The starting design is an antibody Fv set against ArsD, the arsenical resistance operon trans-acting repressor from Syntrophothermus. Its heavy chain rests on a target helix, while its light chain spreads across neighbouring loops and a short strand.

Target sequence: MADEKVLVEVFDGKAVAIGCGCSAPCGSDEGCGADISWKEATEKLACDLSRTYGEKVEVKYVDTREKGIKAYPMIQRLAEVGYPFPIISIGGKPRLAGAIDVEQIQSMLDEVLSA

Starting design: VH: DVQLQESGPSLVKPSQTLSLTCSVTGDSLDGDGWSWIRKFPGNRLEYMGYVFSSGRARYNPSLKSRISITRDTSKNQYYLDLNSVTTEDTATYYCANLWLGYWGQGTLVTVSA VL: DIVLTQSPATLSVTPGNSVSLSCRASQSVQQVLHWYQQKSHESPRLLIKYAAVRVSGIPSRFRGRGRGTRFRLSINSVETEDFGMYFCQQLLSHPYTFGGGTKLEIK

This is the structural model for those sequences.
Amino acid sequence: MADEKVLVEVFDGKAVAIGCGCSAPCGSDEGCGADISWKEATEKLACDLSRTYGEKVEVKYVDTREKGIKAYPMIQRLAEVGYPFPIISIGGKPRLAGAIDVEQIQSMLDEVLSA
Amino acid sequence: DVQLQESGPSLVKPSQTLSLTCSVTGDSLDGDGWSWIRKFPGNRLEYMGYVFSSGRARYNPSLKSRISITRDTSKNQYYLDLNSVTTEDTATYYCANLWLGYWGQGTLVTVSA
Amino acid sequence: DIVLTQSPATLSVTPGNSVSLSCRASQSVQQVLHWYQQKSHESPRLLIKYAAVRVSGIPSRFRGRGRGTRFRLSINSVETEDFGMYFCQQLLSHPYTFGGGTKLEIK
């Protein structure tokens, strides 16, 4: 079977020190960042996409901190210019950053899968 | 080099449907983020909704019963229909791609008897 | 809906001085916040995306920072072409709401 699954990769990593959304000094984690488990959010995404697309789509969580960001040069470049994690790749190409929006991901998948 | 251009009537009577067209050049509508935004007198911006590349749309809940956003990829155009307008719908209407940062020049639509 | 509150409503500045504009969200938008400039009789122009990523062609005197609920746009050494309206917008949670704007005007 020449079927290929479309791969959705959710890259997680260390936030670049660009600034803080609260009054706290830069470099402080207190009260500034969102405490979202992107691994857990990716697991939920995987369930949601499996319900819609079955075996046509595979979802993978990638913690760039494990191998180091240099193992992922395209992701490294985006993070260095300030794109926030998570960075989401669809079909090997980074497409989204900063949040997991299931409806937006589904729209992109529908486009890719419409062949 | 992407350009967006709004077109449609500048005057609409209350209770009618406001219909606008956005013509896109320099890119195709098979990307995401093709949106309608309006600016009221007094400089308040309101996000109205957008259409996905799939043809699905998302709408601001404040407009959900009155708004429709559709597209025609063969013409590289997308459309706004706003039903049952009142004078409170008087605004400058913009088509835009919010993720890419492209905006049209805007078109003033006045709703008046 | 996430409410974005911009302050001050009007900011008067002499060209050459630096300013900082504030945008506060009613709940966390993480870093998914964009800044726009709108001059009289023009469409909005995207300056900063994702709180801090300057759009290509935007001068380096524009700098964004912030995360969560508090965001700032700094303009170092304001130039005469910088006067106009500035808006923040969040794109984390639909509907993608705008702030009420800050008018930057000559002192």

Every structure and outcome here comes from computation, and no binding has been measured. Numbering runs sequentially along each chain. Antibody residues are marked heavy or light, and all others belong to the target.

On the helix, heavy Phe52 lies against Gln104 and Ser107, and heavy Arg58 forms salt bridges with Glu103 and nearby Asp101. Light Tyr50 and light Val53 cover a largely nonpolar patch made of Val81 through Pro84 and Ala97, while light Val32 and light Leu92 meet Gly98 and Ala99. Each mutant is compared with the parent, the best design so far, beginning with this one.

The first substitution is heavy D30G, in CDR-H1, where the aspartate only grazes Glu111. Predicted binding is essentially unchanged. Glycine is just as marginal a neighbour of Glu111, which suggests that this acidic side chain neither contributes nor costs much. The parent stays.

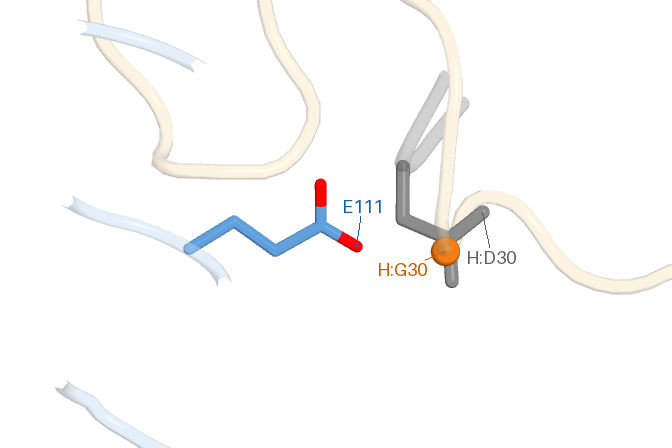
Heavy D30G near target Glu111, with the old side chain in gray, the new one in orange and target residues in blue. Here and below, any dashes link polar atoms that lie close in one sampled model; the text follows the consensus of the predictions, so the two can differ.

Heavy F52I replaces the CDR-H2 ring that lies against Gln104 and Ser107. This is expected to hurt, and the mutant is dropped. It cannot be placed reliably on the target, so there are no new contacts to read. A branched aliphatic side chain may cover this part of the helix less well than a flat ring.

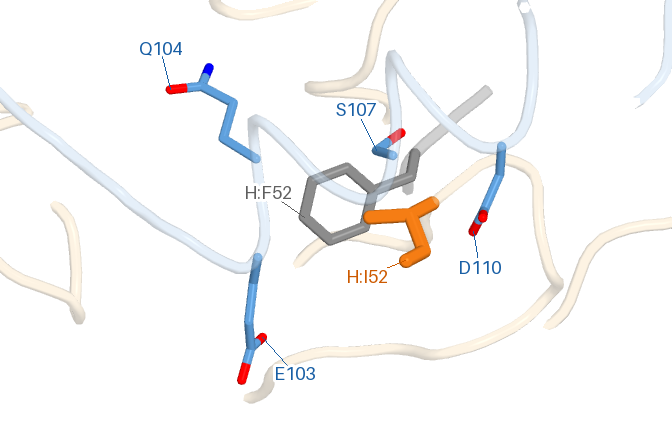
Heavy F52I with target Glu103, Gln104, Ser107 and Asp110.

Heavy R58K + light Y50V alters both the arginine paired with Asp101 and Glu103 and the tyrosine covering Tyr83, Pro84 and Ala97. The pair is expected to hurt badly and is discarded. No dependable arrangement of the complex emerges. Lysine keeps the charge but lacks arginine's broad hydrogen-bonding head, and valine is much smaller than tyrosine, so either could be responsible.

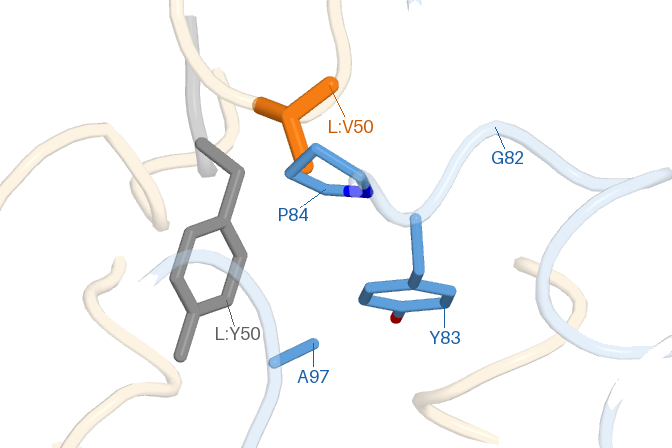
Light Y50V with target Gly82, Tyr83, Pro84 and Ala97.

In heavy W99Q + light K49I, the outgoing CDR-H3 tryptophan touches Gln104, and the outgoing framework lysine leans on Tyr83 and hydrogen-bonds to it. A large loss of affinity is expected, so the parent remains. The mutant's position on the target is uncertain. Losing a broad aromatic surface or a hydrogen-bond donor could each matter, and the two cannot be separated here.

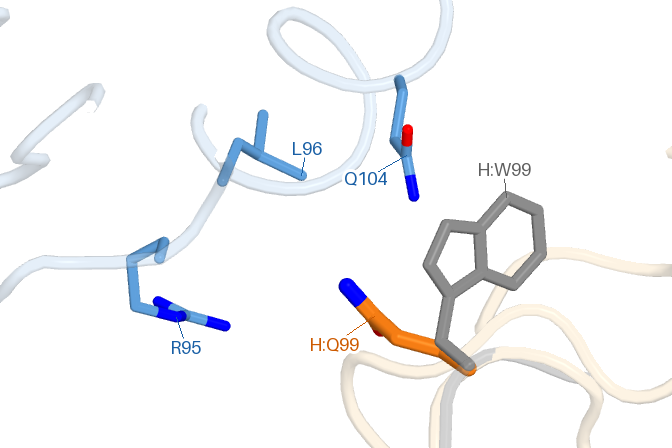
Heavy W99Q, laid onto the parent's pose, with target Arg95, Leu96 and Gln104.

Light S28V changes a CDR-L1 serine that has no consistent contact with the target. It is expected to make little difference and is not kept. The valine does reach Gly33, but touching a loop glycine at the edge of the site apparently adds little.

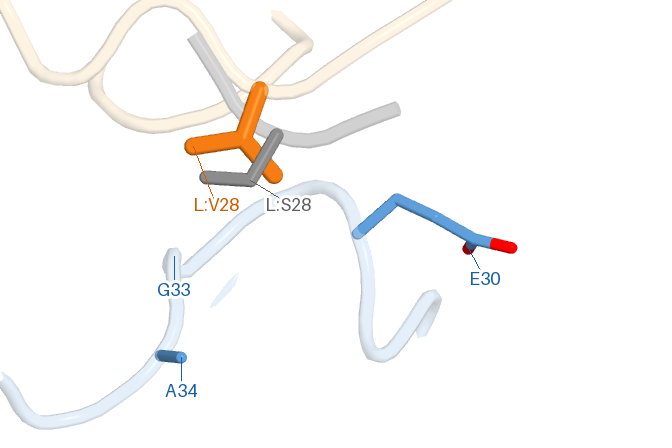
Light S28V with target Glu30, Gly33 and Ala34.

Light L92F puts a ring in place of the CDR-L3 leucine that sits on Ala99. This is expected to help a great deal, and the mutant becomes the parent. Phenylalanine keeps the Ala99 contact, while light Gln30 gains a hydrogen bond to the backbone of Ala34. The larger side chain may fill the space beside Ala99 better and help settle the adjacent loops.

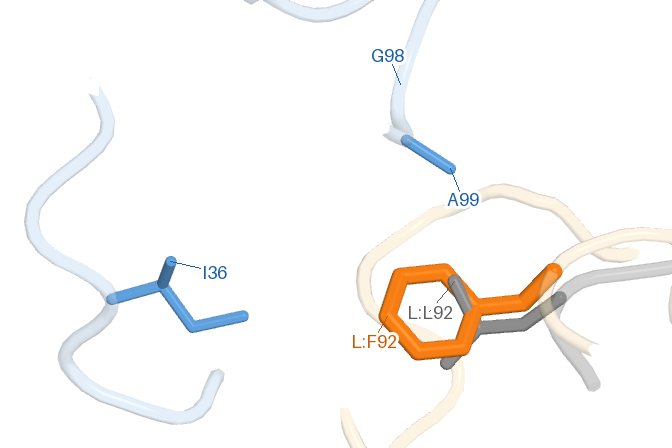
Light L92F with target Ile36, Gly98 and Ala99.

Heavy D32T removes a CDR-H1 aspartate that just brushes Arg95. The prediction hardly moves, and the parent is retained. Threonine now rests against Met108, perhaps trading a weak charge attraction for a nonpolar contact of similar worth.

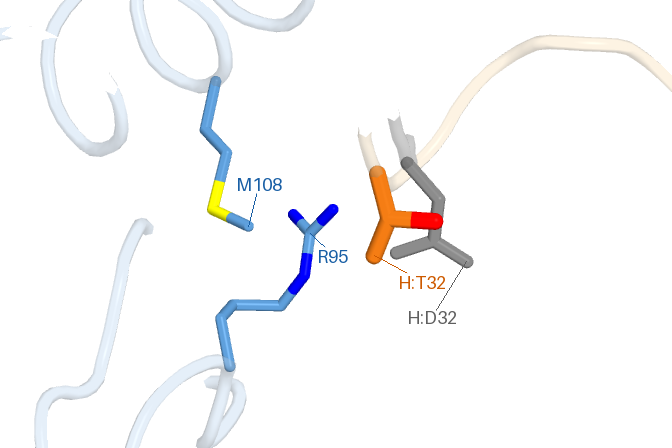
Heavy D32T with target Arg95 and Met108.

Light V53G strips away the CDR-L2 side chain lying along Val81, Gly82 and Tyr83. The change is expected to hurt and is set aside. Glycine makes no lasting contact. Light Lys49 also stops leaning on Tyr83 and heavy Ser54 leaves Asp110, although heavy Phe52 picks up contact with Gln104. The valine probably supplies useful nonpolar cover at this end of the patch.

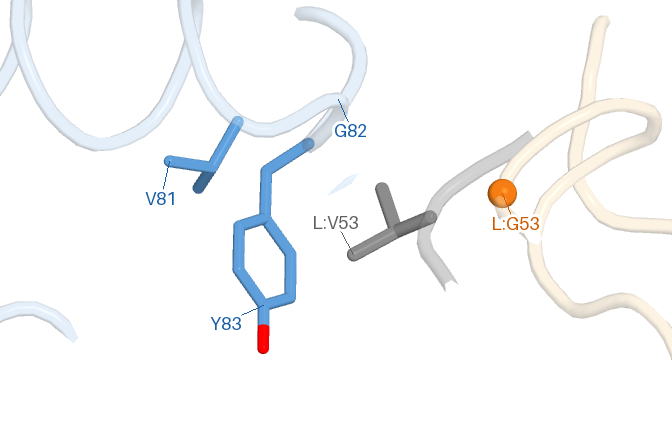
Light V53G with target Val81, Gly82 and Tyr83.

Light Q30N shortens a CDR-L1 side chain by one carbon. In the parent, the glutamine hydrogen-bonds to the Ala34 backbone and touches Ile36. The shorter amide is expected to help, making this the new parent. Asparagine bonds instead to the backbones of Phe85 and Gly98, and light Phe92 gains contact with Ile36, while heavy Ser54 loses Asp110. The amide seems well sized to bridge two target segments that the light chain already covers.

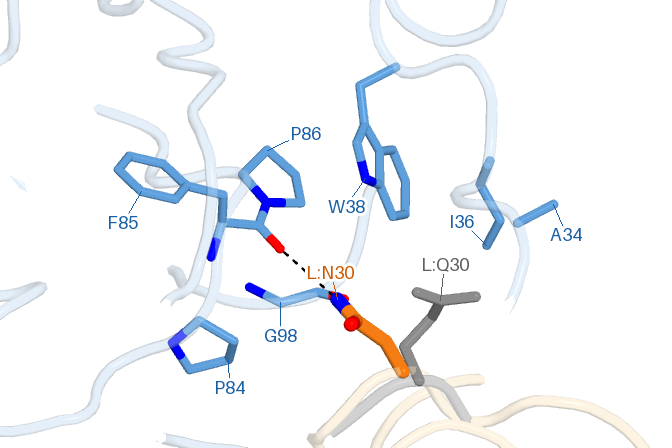
Light Q30N with target Ala34, Ile36, Trp38, Phe85 and Gly98.

Light Y50L returns to the tyrosine over Tyr83, Pro84 and Ala97, this time as a single substitution. It is expected to hurt severely and is not carried forward. The modelled complex has no trustworthy pose. Being hydrophobic is evidently not enough here: leucine lacks both the flat ring, which suits proline and aromatic neighbours, and the hydroxyl.

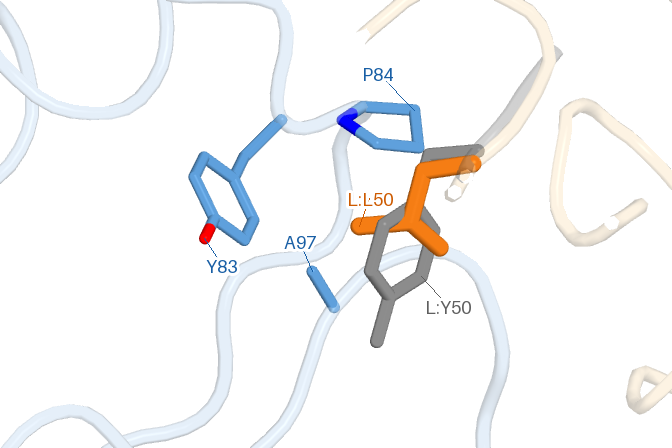
Light Y50L with target Tyr83, Pro84 and Ala97.

Heavy R56Y + light V32M changes both chains. In the parent, the CDR-H2 arginine lies against Ser107, hydrogen-bonds to it and forms a salt bridge with Asp110, while the CDR-L1 valine sits on Gly98. Predicted affinity falls sharply, and the parent stands. The mutant's placement is too uncertain to interpret. Tyrosine gives up the charge and methionine may crowd the target backbone, but neither substitution can be singled out.

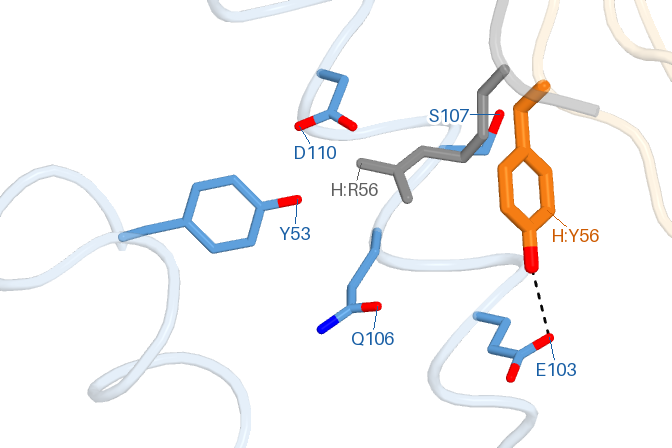
Heavy R56Y with target Glu103, Gln106, Ser107 and Asp110.

Light F92L restores the original leucine where the ring now touches Ile36, Trp38 and Ala99. The reversal is expected to hurt greatly, so phenylalanine stays. Leucine reaches only Ala99, and light Asn30 loses its hydrogen bond to Phe85. The ring thus appears both to cover a hydrophobic cluster and to support its neighbour's backbone bonding.

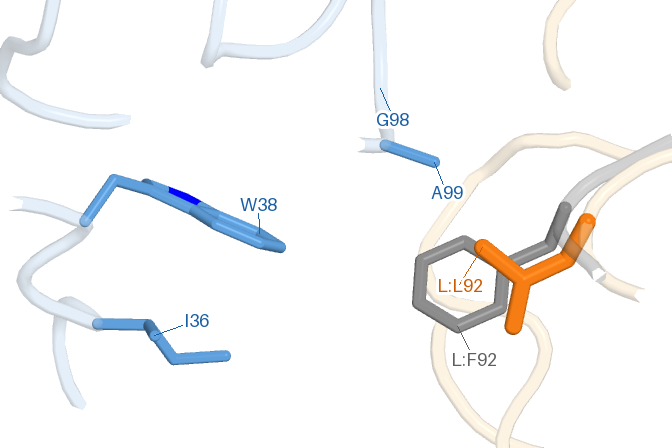
Light F92L with target Ile36, Trp38, Gly98 and Ala99.

Light N30I puts a nonpolar side chain of similar size in place of the amide bonded to the Phe85 and Gly98 backbones. A steep drop in affinity is expected, and the mutant is discarded. Isoleucine only skims Ile36 and Gly98. Light Phe92 loses Ile36, and a backbone hydrogen bond between light Gly66 and Gly19 disappears. The target's polar backbone groups are probably left without a partner.

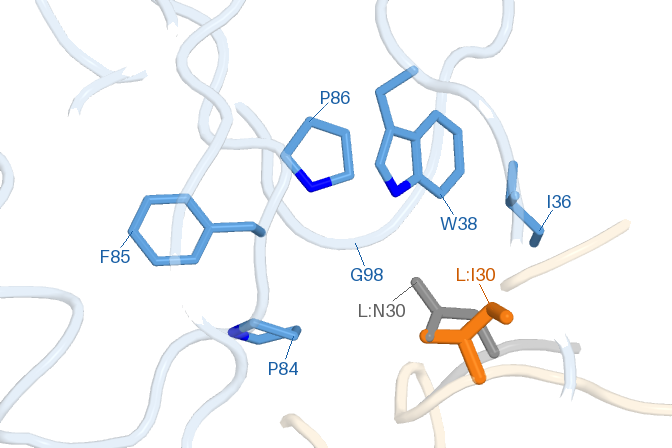
Light N30I with target Ile36, Trp38, Phe85 and Gly98.

Light N30S offers a small hydroxyl to the same backbone groups of Phe85 and Gly98. This is expected to hurt, though less than isoleucine, and asparagine is retained. Serine keeps the bond to Gly98 but not to Phe85, and light Phe92 again loses Ile36. Polarity seems to preserve part of the benefit, with the full bridge requiring an amide of the right length.

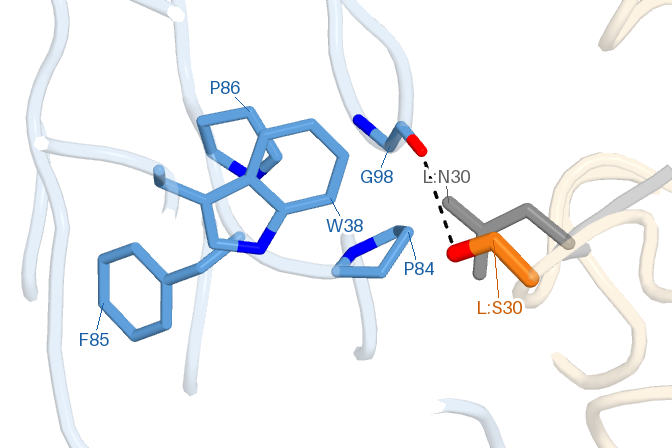
Light N30S with target Trp38, Pro84, Phe85 and Gly98.

Heavy R56K keeps a positive charge where arginine engages Ser107 and Asp110. The substitution is expected to be roughly neutral, leaving the parent in place. Lysine makes only glancing contact with Gln106 and Asp110. Heavy Asp32 gains a hydrogen bond to Gln104, while light Gly66 loses its bond to Gly19. The arginine's specific contacts look dispensable, at least when the charge remains.

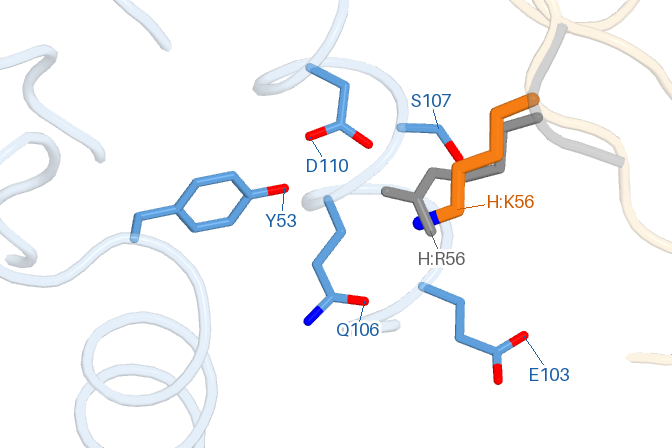
Heavy R56K with target Glu103, Gln106, Ser107 and Asp110.

Heavy R58I + light F92H replaces the arginine bridging Asp101 and Glu103 along with the ring on Ile36, Trp38 and Ala99. Together they are expected to hurt considerably, and neither is kept. Isoleucine touches Glu103 but cannot form salt bridges, and histidine retains only Ala99. Heavy Arg56 now pairs with Glu103, and heavy Phe52 touches it too. That evidently does not make up for the lost charge, the smaller and more polar ring, or both.

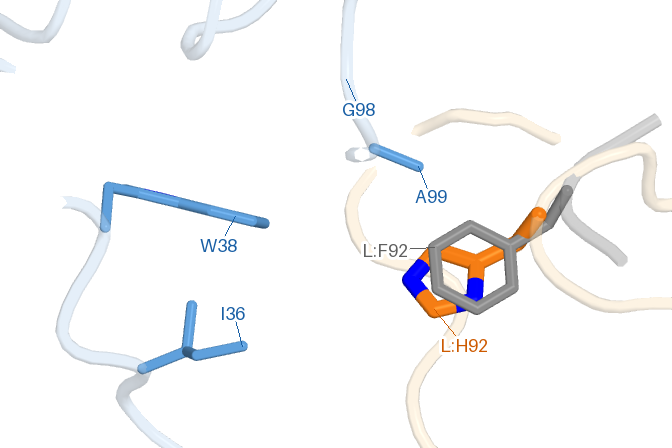
Light F92H with target Ile36, Trp38, Gly98 and Ala99.

Heavy F52Y + light V53I slightly enlarges two side chains. In the parent, the phenylalanine meets Gln104, Ser107 and Met108, and the valine meets Val81 and Gly82. The combination is expected to help and becomes the parent. Tyrosine stays on Gln104 and Ser107 but leaves Met108, isoleucine extends to Tyr83, and the bond between light Gly66 and Gly19 is lost. Fuller cover of the nonpolar patch is plausible, as is a better match to the polar helix face, but the credit belongs to the pair.

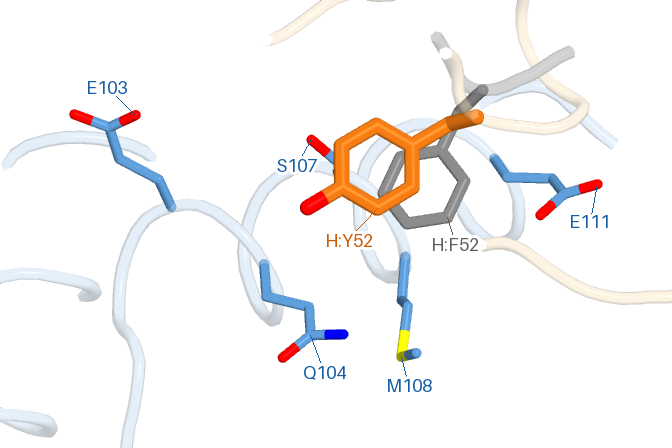
Heavy F52Y with target Glu103, Gln104, Ser107, Met108 and Glu111.

Light V32A + light Y50F trims the valine on Gly98 and removes the hydroxyl from the ring over Tyr83, Pro84 and Ala97. This is expected to hurt substantially, so the parent is unchanged. Alanine scarcely reaches Gly98, whereas phenylalanine keeps the tyrosine's contacts. Elsewhere, the heavy Ser53 backbone gains a hydrogen bond to Glu111, and light Arg65 touches Cys20. A gap over Gly98 may be the cost, but the hydroxyl could also matter, and the contacts do not fully explain so large a loss.

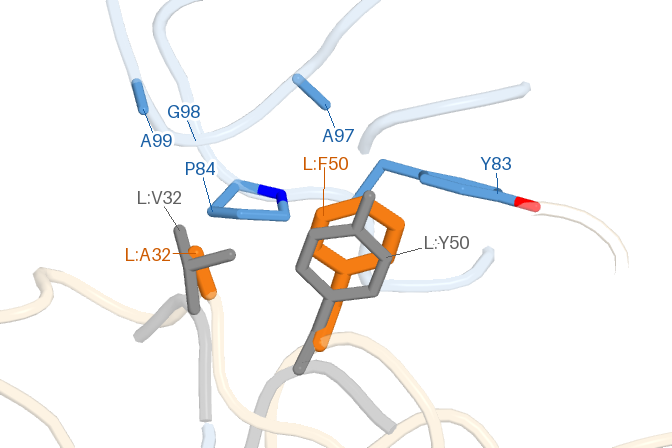
Light Y50F + light V32A with target Tyr83, Pro84, Ala97, Gly98 and Ala99.

The best design overall carries heavy F52Y + light Q30N + light V53I + light L92F. It is predicted to bind far better than the starting design, and its interface is modelled with confidence.

Final design: VH: DVQLQESGPSLVKPSQTLSLTCSVTGDSLDGDGWSWIRKFPGNRLEYMGYVYSSGRARYNPSLKSRISITRDTSKNQYYLDLNSVTTEDTATYYCANLWLGYWGQGTLVTVSA VL: DIVLTQSPATLSVTPGNSVSLSCRASQSVNQVLHWYQQKSHESPRLLIKYAAIRVSGIPSRFRGRGRGTRFRLSINSVETEDFGMYFCQQLFSHPYTFGGGTKLEIK

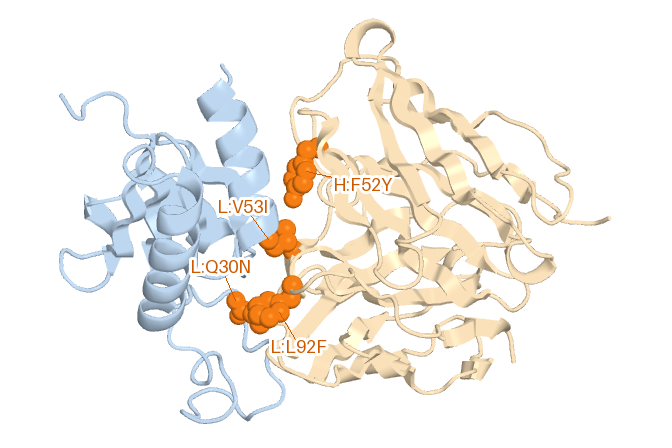
The whole final complex, with the target in pale blue, the antibody in pale orange and side chains that differ from the start as orange spheres.

For this target, the predictions favor close cover of the loops by the light chain. The clearest preferences are phenylalanine at light 92, against Trp38, Gly98 and Ala99, and asparagine at light 30, bridging the backbones of Phe85 and Gly98. The Val81 to Pro84 patch suits tyrosine at light 50 and a branched hydrophobic side chain at light 53. On the helix, the predictions favor an aromatic ring at heavy 52, over Gln104 and Ser107.

Heavy Arg58, facing Asp101 and Glu103, is prudent to keep, as are heavy Trp99, light Val32 and light Lys49, although each is changed only alongside another substitution. Heavy 56 accepts lysine, and heavy 30, heavy 32 and light 28 tolerate the replacements tried. The predictions argue against swapping the key rings for aliphatic side chains, emptying light 53, or giving light 30 a side chain unable to bond to both backbone segments.